Side-chain substitutions in a minibinder against thioredoxin

Our target was a thioredoxin from Betaproteobacteria: MSISPQLSPTQPAIQGVVACLCAGWCTTCEAFRPAFAALAQAHPEWRFVWVDIEDHADALETAPGGAPDIDNFPTLLLSQPGGQGFWGTILPQAPLVERLLRQGEQGRLPRLTQAGLAEVVTALAESPDCQP

Our starting design was a minibinder of 94 residues: PLSPAERRRYERRERYRQKGLKQYREQIIALFERFLEAKEVSPEAREALRAQLRDEFRRARELIEQMRRDGMASERSREVLRLVDELERRLNAQ

Co-folded model of the target and the binder:
Amino acid sequence: MSISPQLSPTQPAIQGVVACLCAGWCTTCEAFRPAFAALAQAHPEWRFVWVDIEDHADALETAPGGAPDIDNFPTLLLSQPGGQGFWGTILPQAPLVERLLRQGEQGRLPRLTQAGLAEVVTALAESPDCQP
Amino acid sequence: PLSPAERRRYERRERYRQKGLKQYREQIIALFERFLEAKEVSPEAREALRAQLRDEFRRARELIEQMRRDGMASERSREVLRLVDELERRLNAQ
């Protein structure tokens, strides 16, 4: 039996980071997490990160200006190496996230003003409890 | 007494939970309106909405109780609890 994730080691650098900022008490977020994990498997060119804002409050406070202001959960962050990205509330639906990923791959995302937050979130990608 | 850093973290956590209460309030009202509008469309759809509402009521109460235990009870948390209690009574009467 062969499950062939990639036939070639030529896949280049990750397109960027996709993070879902949520809280443990958020039912909408918990319901979305399996779909977010499936997106991560389908899109290995992006690094998917799951961030509980209460569990990671100390890390988030290290961003310039402190932990982010979030009006609704979930909030999505996309960050690309060139400084493009997205920050905002999303409807927690896989096709909407995929649309943003495609825009990023096409160079169509605007400049991300939350660059400091993106650095913190990218570092959290290494944490075991931030996996999708 | 809390250090300044601890106070900032507490206040941030409180703000996030207040946003969560507002989100629950909006979601519960919208779901209840859909439940009322769906009375004669499909028994399965109506029962799915009823189940979803009960889950949302339970989870909203859980957040409110967590906030109470953490000293974060507020006018908003009490208002949302009253709404949840009233809508659950109405749901059970349907």
């Amino acid at each position: 039996m062969s499950i062939s994730p990639q036939l070639s080691p030529t896949q280049p650098a990750i397109q960027g980071v996709v993070a879902c900022l949520c809280a443990g008490w958020c039912t909408t977020c918990e319901a979305f997490r399996p779909a977010f994990a499936a997106l991560a498997q389908a899109h290995p060119e992006w690094r998917f990160v799951w961030v509980d804002i209460e569990d990671h409050a100390d890390a988030l406070e290290t961003a310039p200006g402190g932990a982010p202001d979030i009006d609704n959960f979930p909030t999505l962050l996309l960050s690309q190496p060139g400084g493009q990205g997205f920050w905002g509330t999303i409807l927690p639906q896989a096709p909407l996230v995929e649309r943003l990923l495609r825009q990023g791959e096409q160079g169509r995302l605007p400049r991300l003003t939350q660059a400091g937050l993106a650095e913190v979130v990218t570092a959290l990608a290494e944490s075991p409890d931030c996996q999708p | 007494p809390l250090s300044p850093a601890e106070r900032r973290r507490y206040e941030r956590r409180e703000r996030y939970r207040q946003k969560g209460l507002k989100q629950y309030r909006e979601q519960i009202i919208a779901l209840f309106e859909r439940f009322l509008e769906a009375k004669e469309v499909s028994p399965e759809a109506r029962e799915a909405l009823r189940a979803q509402l009960r889950d949302e009521f339970r989870r909203a109460r859980e957040l409110i109780e967590q906030m109470r235990r953490d000293g974060m009870a507020s006018e908003r948390s009490r208002e949302v609890l009253r709404l949840v209690d009233e809508l659950e009574r109405r749901l059970n009467a349907q």

Let's look at the site. The target offered a hydrophobic patch of W25, I53, I70 and F73, the small polar residues T27 and T28, and many acids, including E54, D58, E61, D69 and D71. The binder's first helix laid Y16 on the patch and met the acids with R9, R12, R13, R17 and K19, while its second helix set L63 against target W25.

All the structures and binding effects I describe were computed, not measured. Each variant was built on the best design so far, which I call the working design, and compared with it. Residues are the binder's unless I assign them to the target.

1. The Q18G, I64L and M72N variant, set against the starting design, was predicted to be a far weaker binder. None of these positions had been in steady contact with the target, and the variant could not be placed reliably. Glycine may have destabilized the first helix, but the contacts offer no explanation.

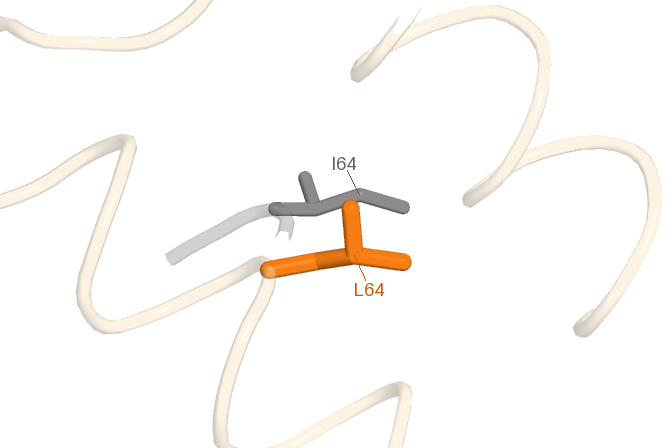
I64L overlaid on the earlier pose, with the old side chain gray and the new one orange; target residues, blue elsewhere, are too distant to appear. The close-ups each come from a single predicted structure, whose polar contacts are dashed; the text counts only contacts that most of the models share.

2. G20P with Y24F was a probable impairment, and a large one. G20 had grazed target W25, while Y24 had hydrogen-bonded to that residue's backbone and rested on target T27. No dependable pose emerged. I suspect the proline, which tends to break helices, although it was not tested alone.

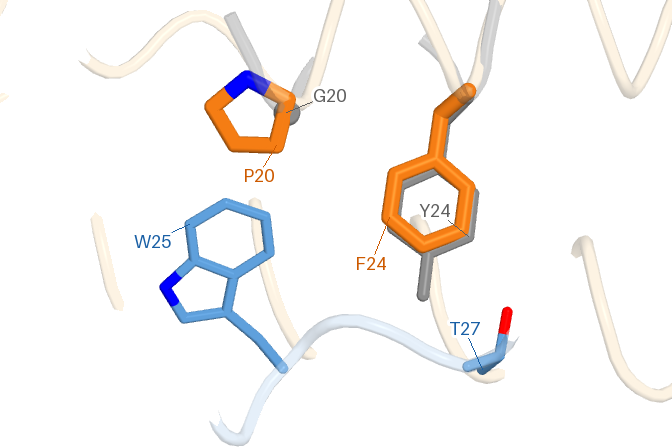
G20P and Y24F overlaid on the earlier pose, beside target W25 and T27.

3. Introducing R12Y, Y16R and E26Y lowered predicted binding sharply. R12 had formed a salt bridge with target E61, Y16 had covered target I53, I70 and F73, and E26 had only brushed target N72. The new pose was uncertain, but putting a charge on the hydrophobic patch while removing a salt bridge seems a likely cause.

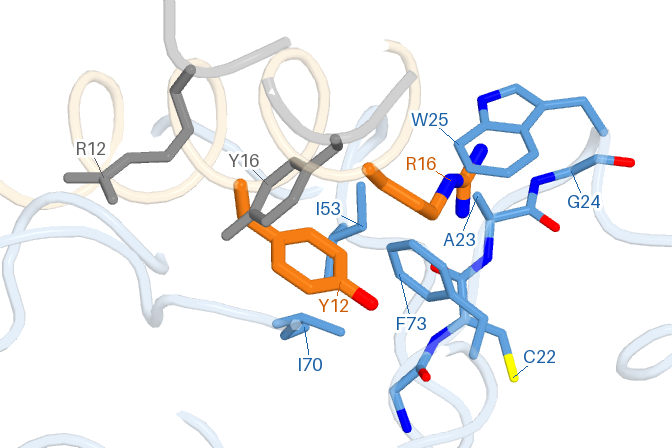
R12Y and Y16R overlaid on the earlier pose, with target residues including W25, I53, I70 and F73.

4. Incorporating R13F, Y24F and M72Q boosted predicted affinity. Position 13 traded its salt bridge with target E54 for ring packing on target E54 and A57. F24 lost the hydrogen bond to the backbone of target W25, and position 72 stayed out of contact. Elsewhere, K19 lost its salt bridges, while R9 and R15 gained bridges to target E61 and D69, respectively. I cannot credit any one substitution, and all three entered the working design.

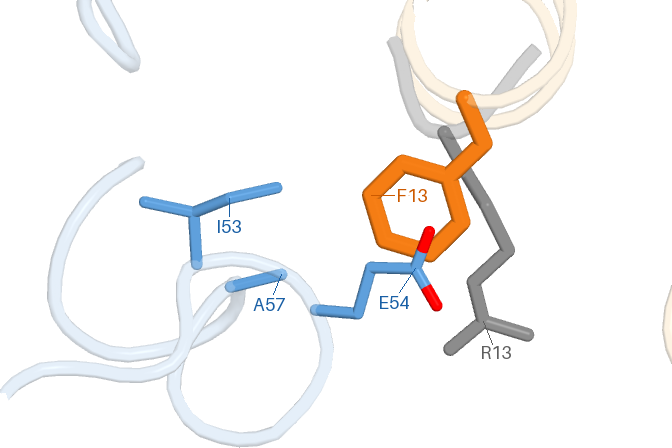
R13F beside target I53, E54 and A57.

5. As I read the prediction, Y10H with E56R was a gain for binding. Position 10 made no steady contact in either form. Position 56 gave up a hydrogen bond to target T27 but still leaned on it. Replacing an acid with a base may have suited this acidic site, though the contacts alone don't explain the gain. Both substitutions were carried forward.

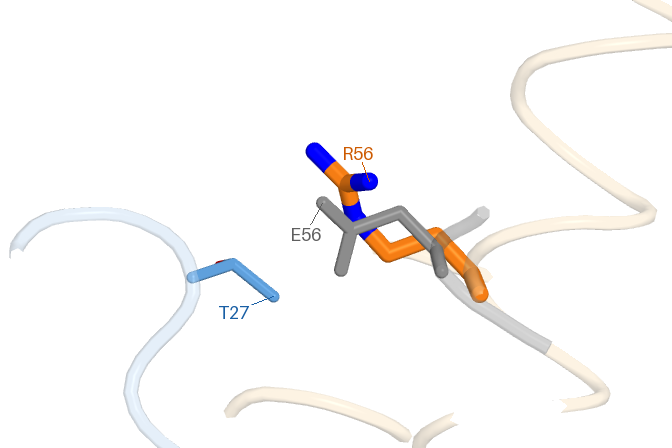
E56R beside target T27.

6. Binding-wise, the R12H variant was modelled as impaired. Arginine had paired with target E61, whereas histidine lay against target D69 and I70 and bonded to the latter's backbone. Meanwhile, Y16 lost its hydrogen bonds to the target backbone at P68 and I70. The new contacts apparently did not repay those losses, and R12 stayed.

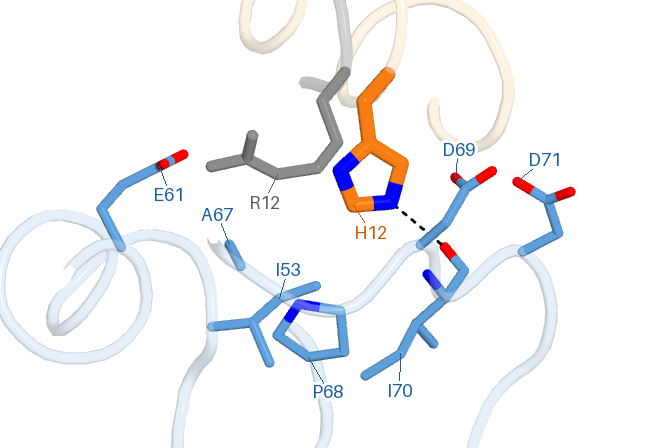
R12H among target residues including E61, P68, D69 and I70.

7. The R17Y, R56Q and L63M variant, set against the working design, was a far weaker binder by prediction. Tyrosine replaced the salt bridge to target E54 with a hydrogen bond and packing, Q56 scarcely reached target T27, and M63 still met target W25. Removing two positive charges may have hurt, but the methionine could also have contributed.

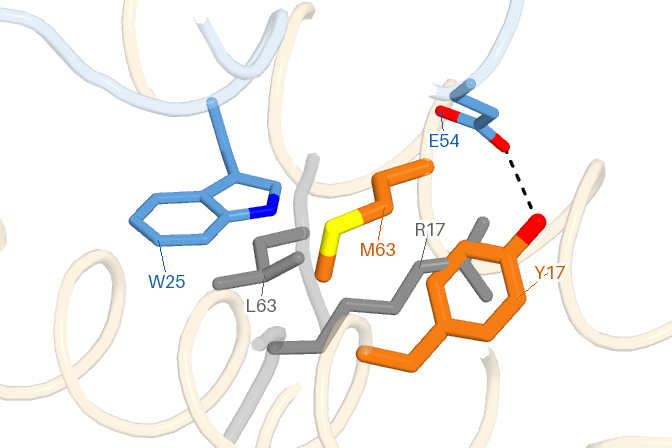
R17Y and L63M beside target W25 and E54.

8. R59I on this target was a probable wash. A salt bridge to target E30 gave way to packing against target W25 and T27, perhaps an even exchange of charge pairing for hydrophobic contact. The working design kept R59.

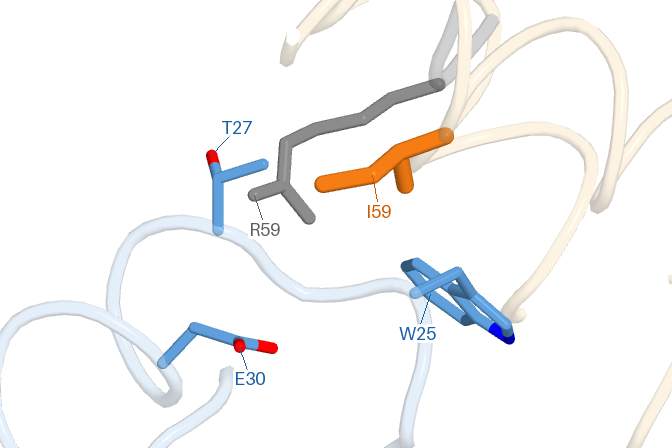
R59I beside target W25, T27 and E30.

9. Introducing Q27E, L63A and Q66M greatly lowered computed binding. Q27 had skimmed target T27, while E27 hydrogen-bonded to target T28. A63 still touched target W25, and M66 lost glutamine's hydrogen bond to target E54. An added acid and a smaller cover for the tryptophan are both plausible costs, which this variant could not separate.

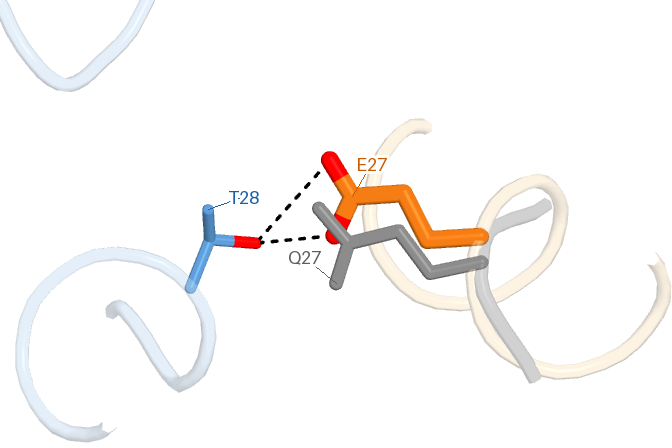
Q27E beside target T28, with the old binder overlaid on the new pose.

10. Incorporating F24W, R59I and L63I reduced predicted affinity steeply. Despite its size, W24 only grazed target T27, where phenylalanine had packed. I59 lost the bridge to target E30, and I63 remained on target W25. Since R59I alone had been neutral, I suspect the bulkier ring, the altered branching at 63, or the combination.

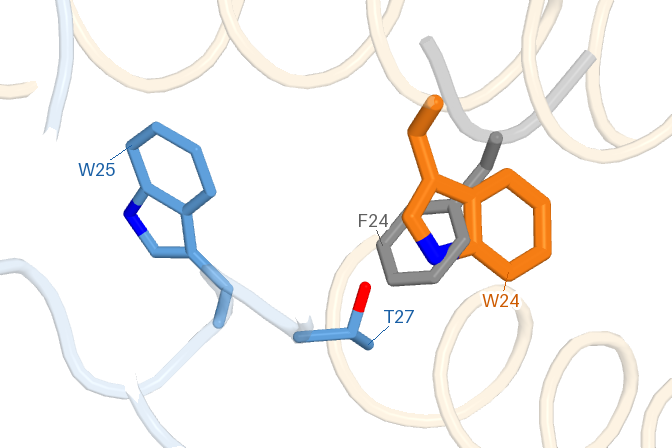
F24W beside target W25 and T27.

11. The way I see the prediction, R15Y with Q27Y was a large loss for binding. R15 had paired with target D69, and Q27 had lightly touched target T27. Neither tyrosine found a steady contact, so the missing salt bridge is my best guess at the cause.

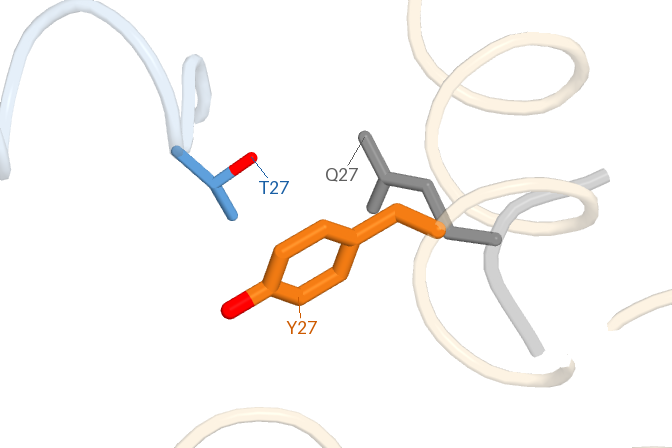
Q27Y near target T27.

12. In predicted binding, the K19I variant was improved. Lysine had hydrogen-bonded to the backbone of target D71, whereas isoleucine nestled against target D71, N72 and F73. Q23 also gained a hydrogen bond to target N72. I infer that this stretch of target loop, despite its acid, favored a hydrophobic partner. K19I joined the working design.

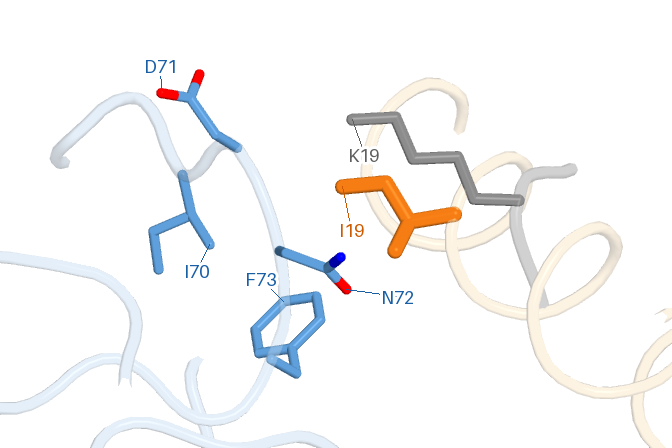
K19I beside target I70, D71, N72 and F73.

13. The L63T variant, set against the new working design, was computed to bind far more weakly. Both side chains touched target W25, although Q27 lost a hydrogen bond to target T27. Threonine is smaller, more polar and less suited to a helix than leucine. Methionine, alanine and isoleucine had also kept this contact in losing variants, which suggests that leucine's particular shape mattered.

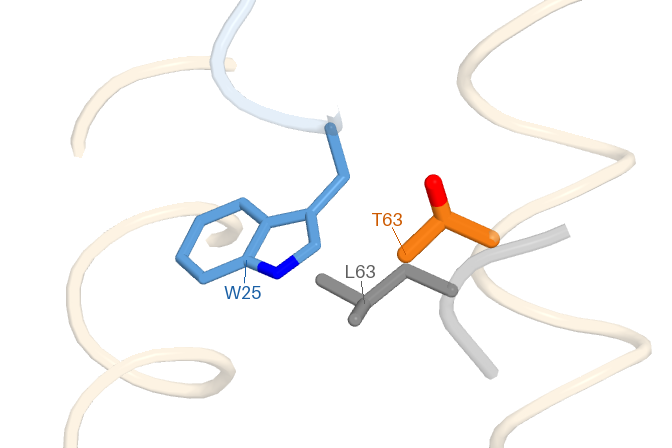
L63T beside target W25.

14. I19K with Q23Y was a probable impairment, by a wide margin. Lysine exchanged the loop packing for salt bridges to target D69 and D71. Position 23 abandoned its hydrogen bonds to target N72 and F73 for contacts along target W25 to T28. Elsewhere, Y16 and R17 came off target W25, and R15 lost its salt bridge. Reversing a helpful substitution presumably cost something, and the tyrosine may have crowded its neighbors.

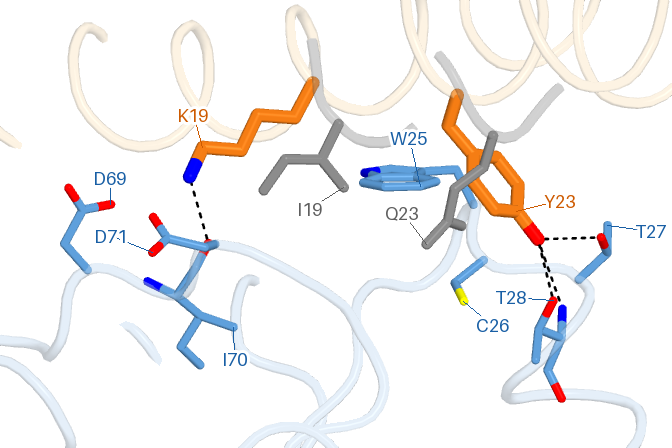
I19K and Q23Y with target W25 to T28 and D69 to D71.

15. Introducing F13L left predicted binding essentially intact. Leucine kept the ring's contacts with target E54 and A57 and also reached target I53. An aromatic ring therefore seemed unnecessary here, but with no clear gain, the working design retained F13.

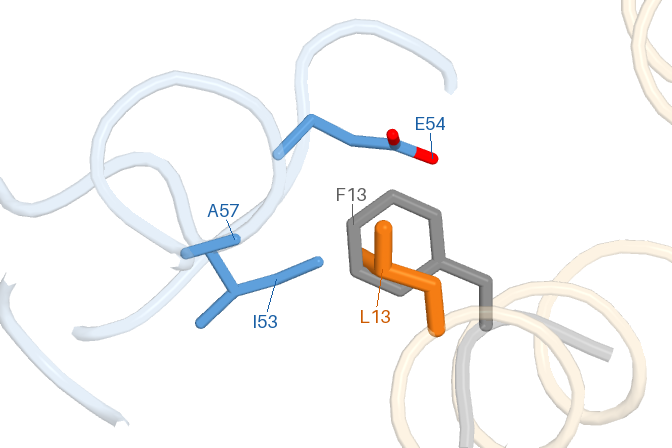
F13L beside target I53, E54 and A57.

16. Incorporating R17E severely reduced expected affinity. Arginine had lain against target W25 and formed a salt bridge with target E54. The variant had no trustworthy pose, so I can only infer that setting one acid opposite another turned attraction into repulsion.

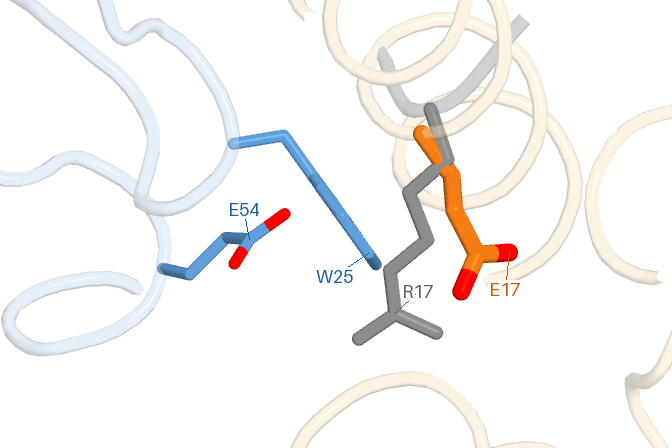
R17E with target W25 and E54.

The best design overall was variant 12, carrying Y10H, R13F, K19I, Y24F, E56R and M72Q. It was predicted to bind far better than the start, with a confidently modelled interface.

Here is its sequence: PLSPAERRRHERFERYRQIGLKQFREQIIALFERFLEAKEVSPEAREALRAQLRDRFRRARELIEQMRRDGQASERSREVLRLVDELERRLNAQ

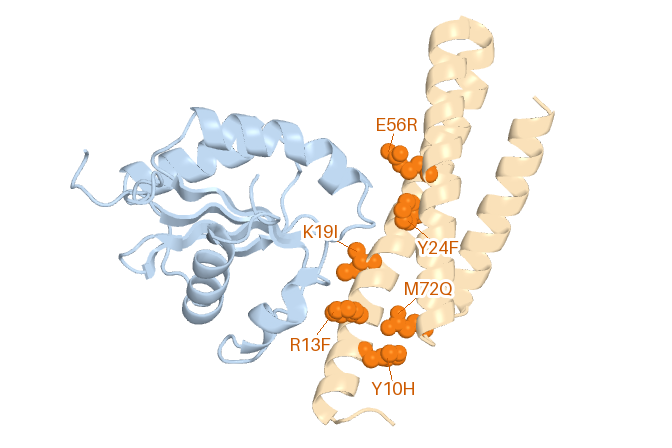
The whole final complex, with the target pale blue, the binder pale orange and the substituted side chains as orange spheres.

So what does this target want? The predictions favored a hydrophobic center: tyrosine at 16 over target W25, I53, I70 and F73, isoleucine at 19 against the target loop from D71 to F73, and leucine at 63 on target W25. Phenylalanine and leucine served about equally at 13.

Around that center they favored positive charge, with arginines at 9, 12, 15 and 17 facing target D58, E61, D69 and E54. The best design also used glutamines at 23 and 27 for hydrogen bonds and set F24 and R56 on target T27, although none of these four was tested alone. Position 59 accepted arginine or isoleucine.

The clearest things to avoid were an acid at 17, threonine at 63 and histidine at 12. Less certainly, because they came with other substitutions, the predictions disfavored new glycines or prolines in the first helix, a charge at 16, and larger aromatics at 23, 24 or 27.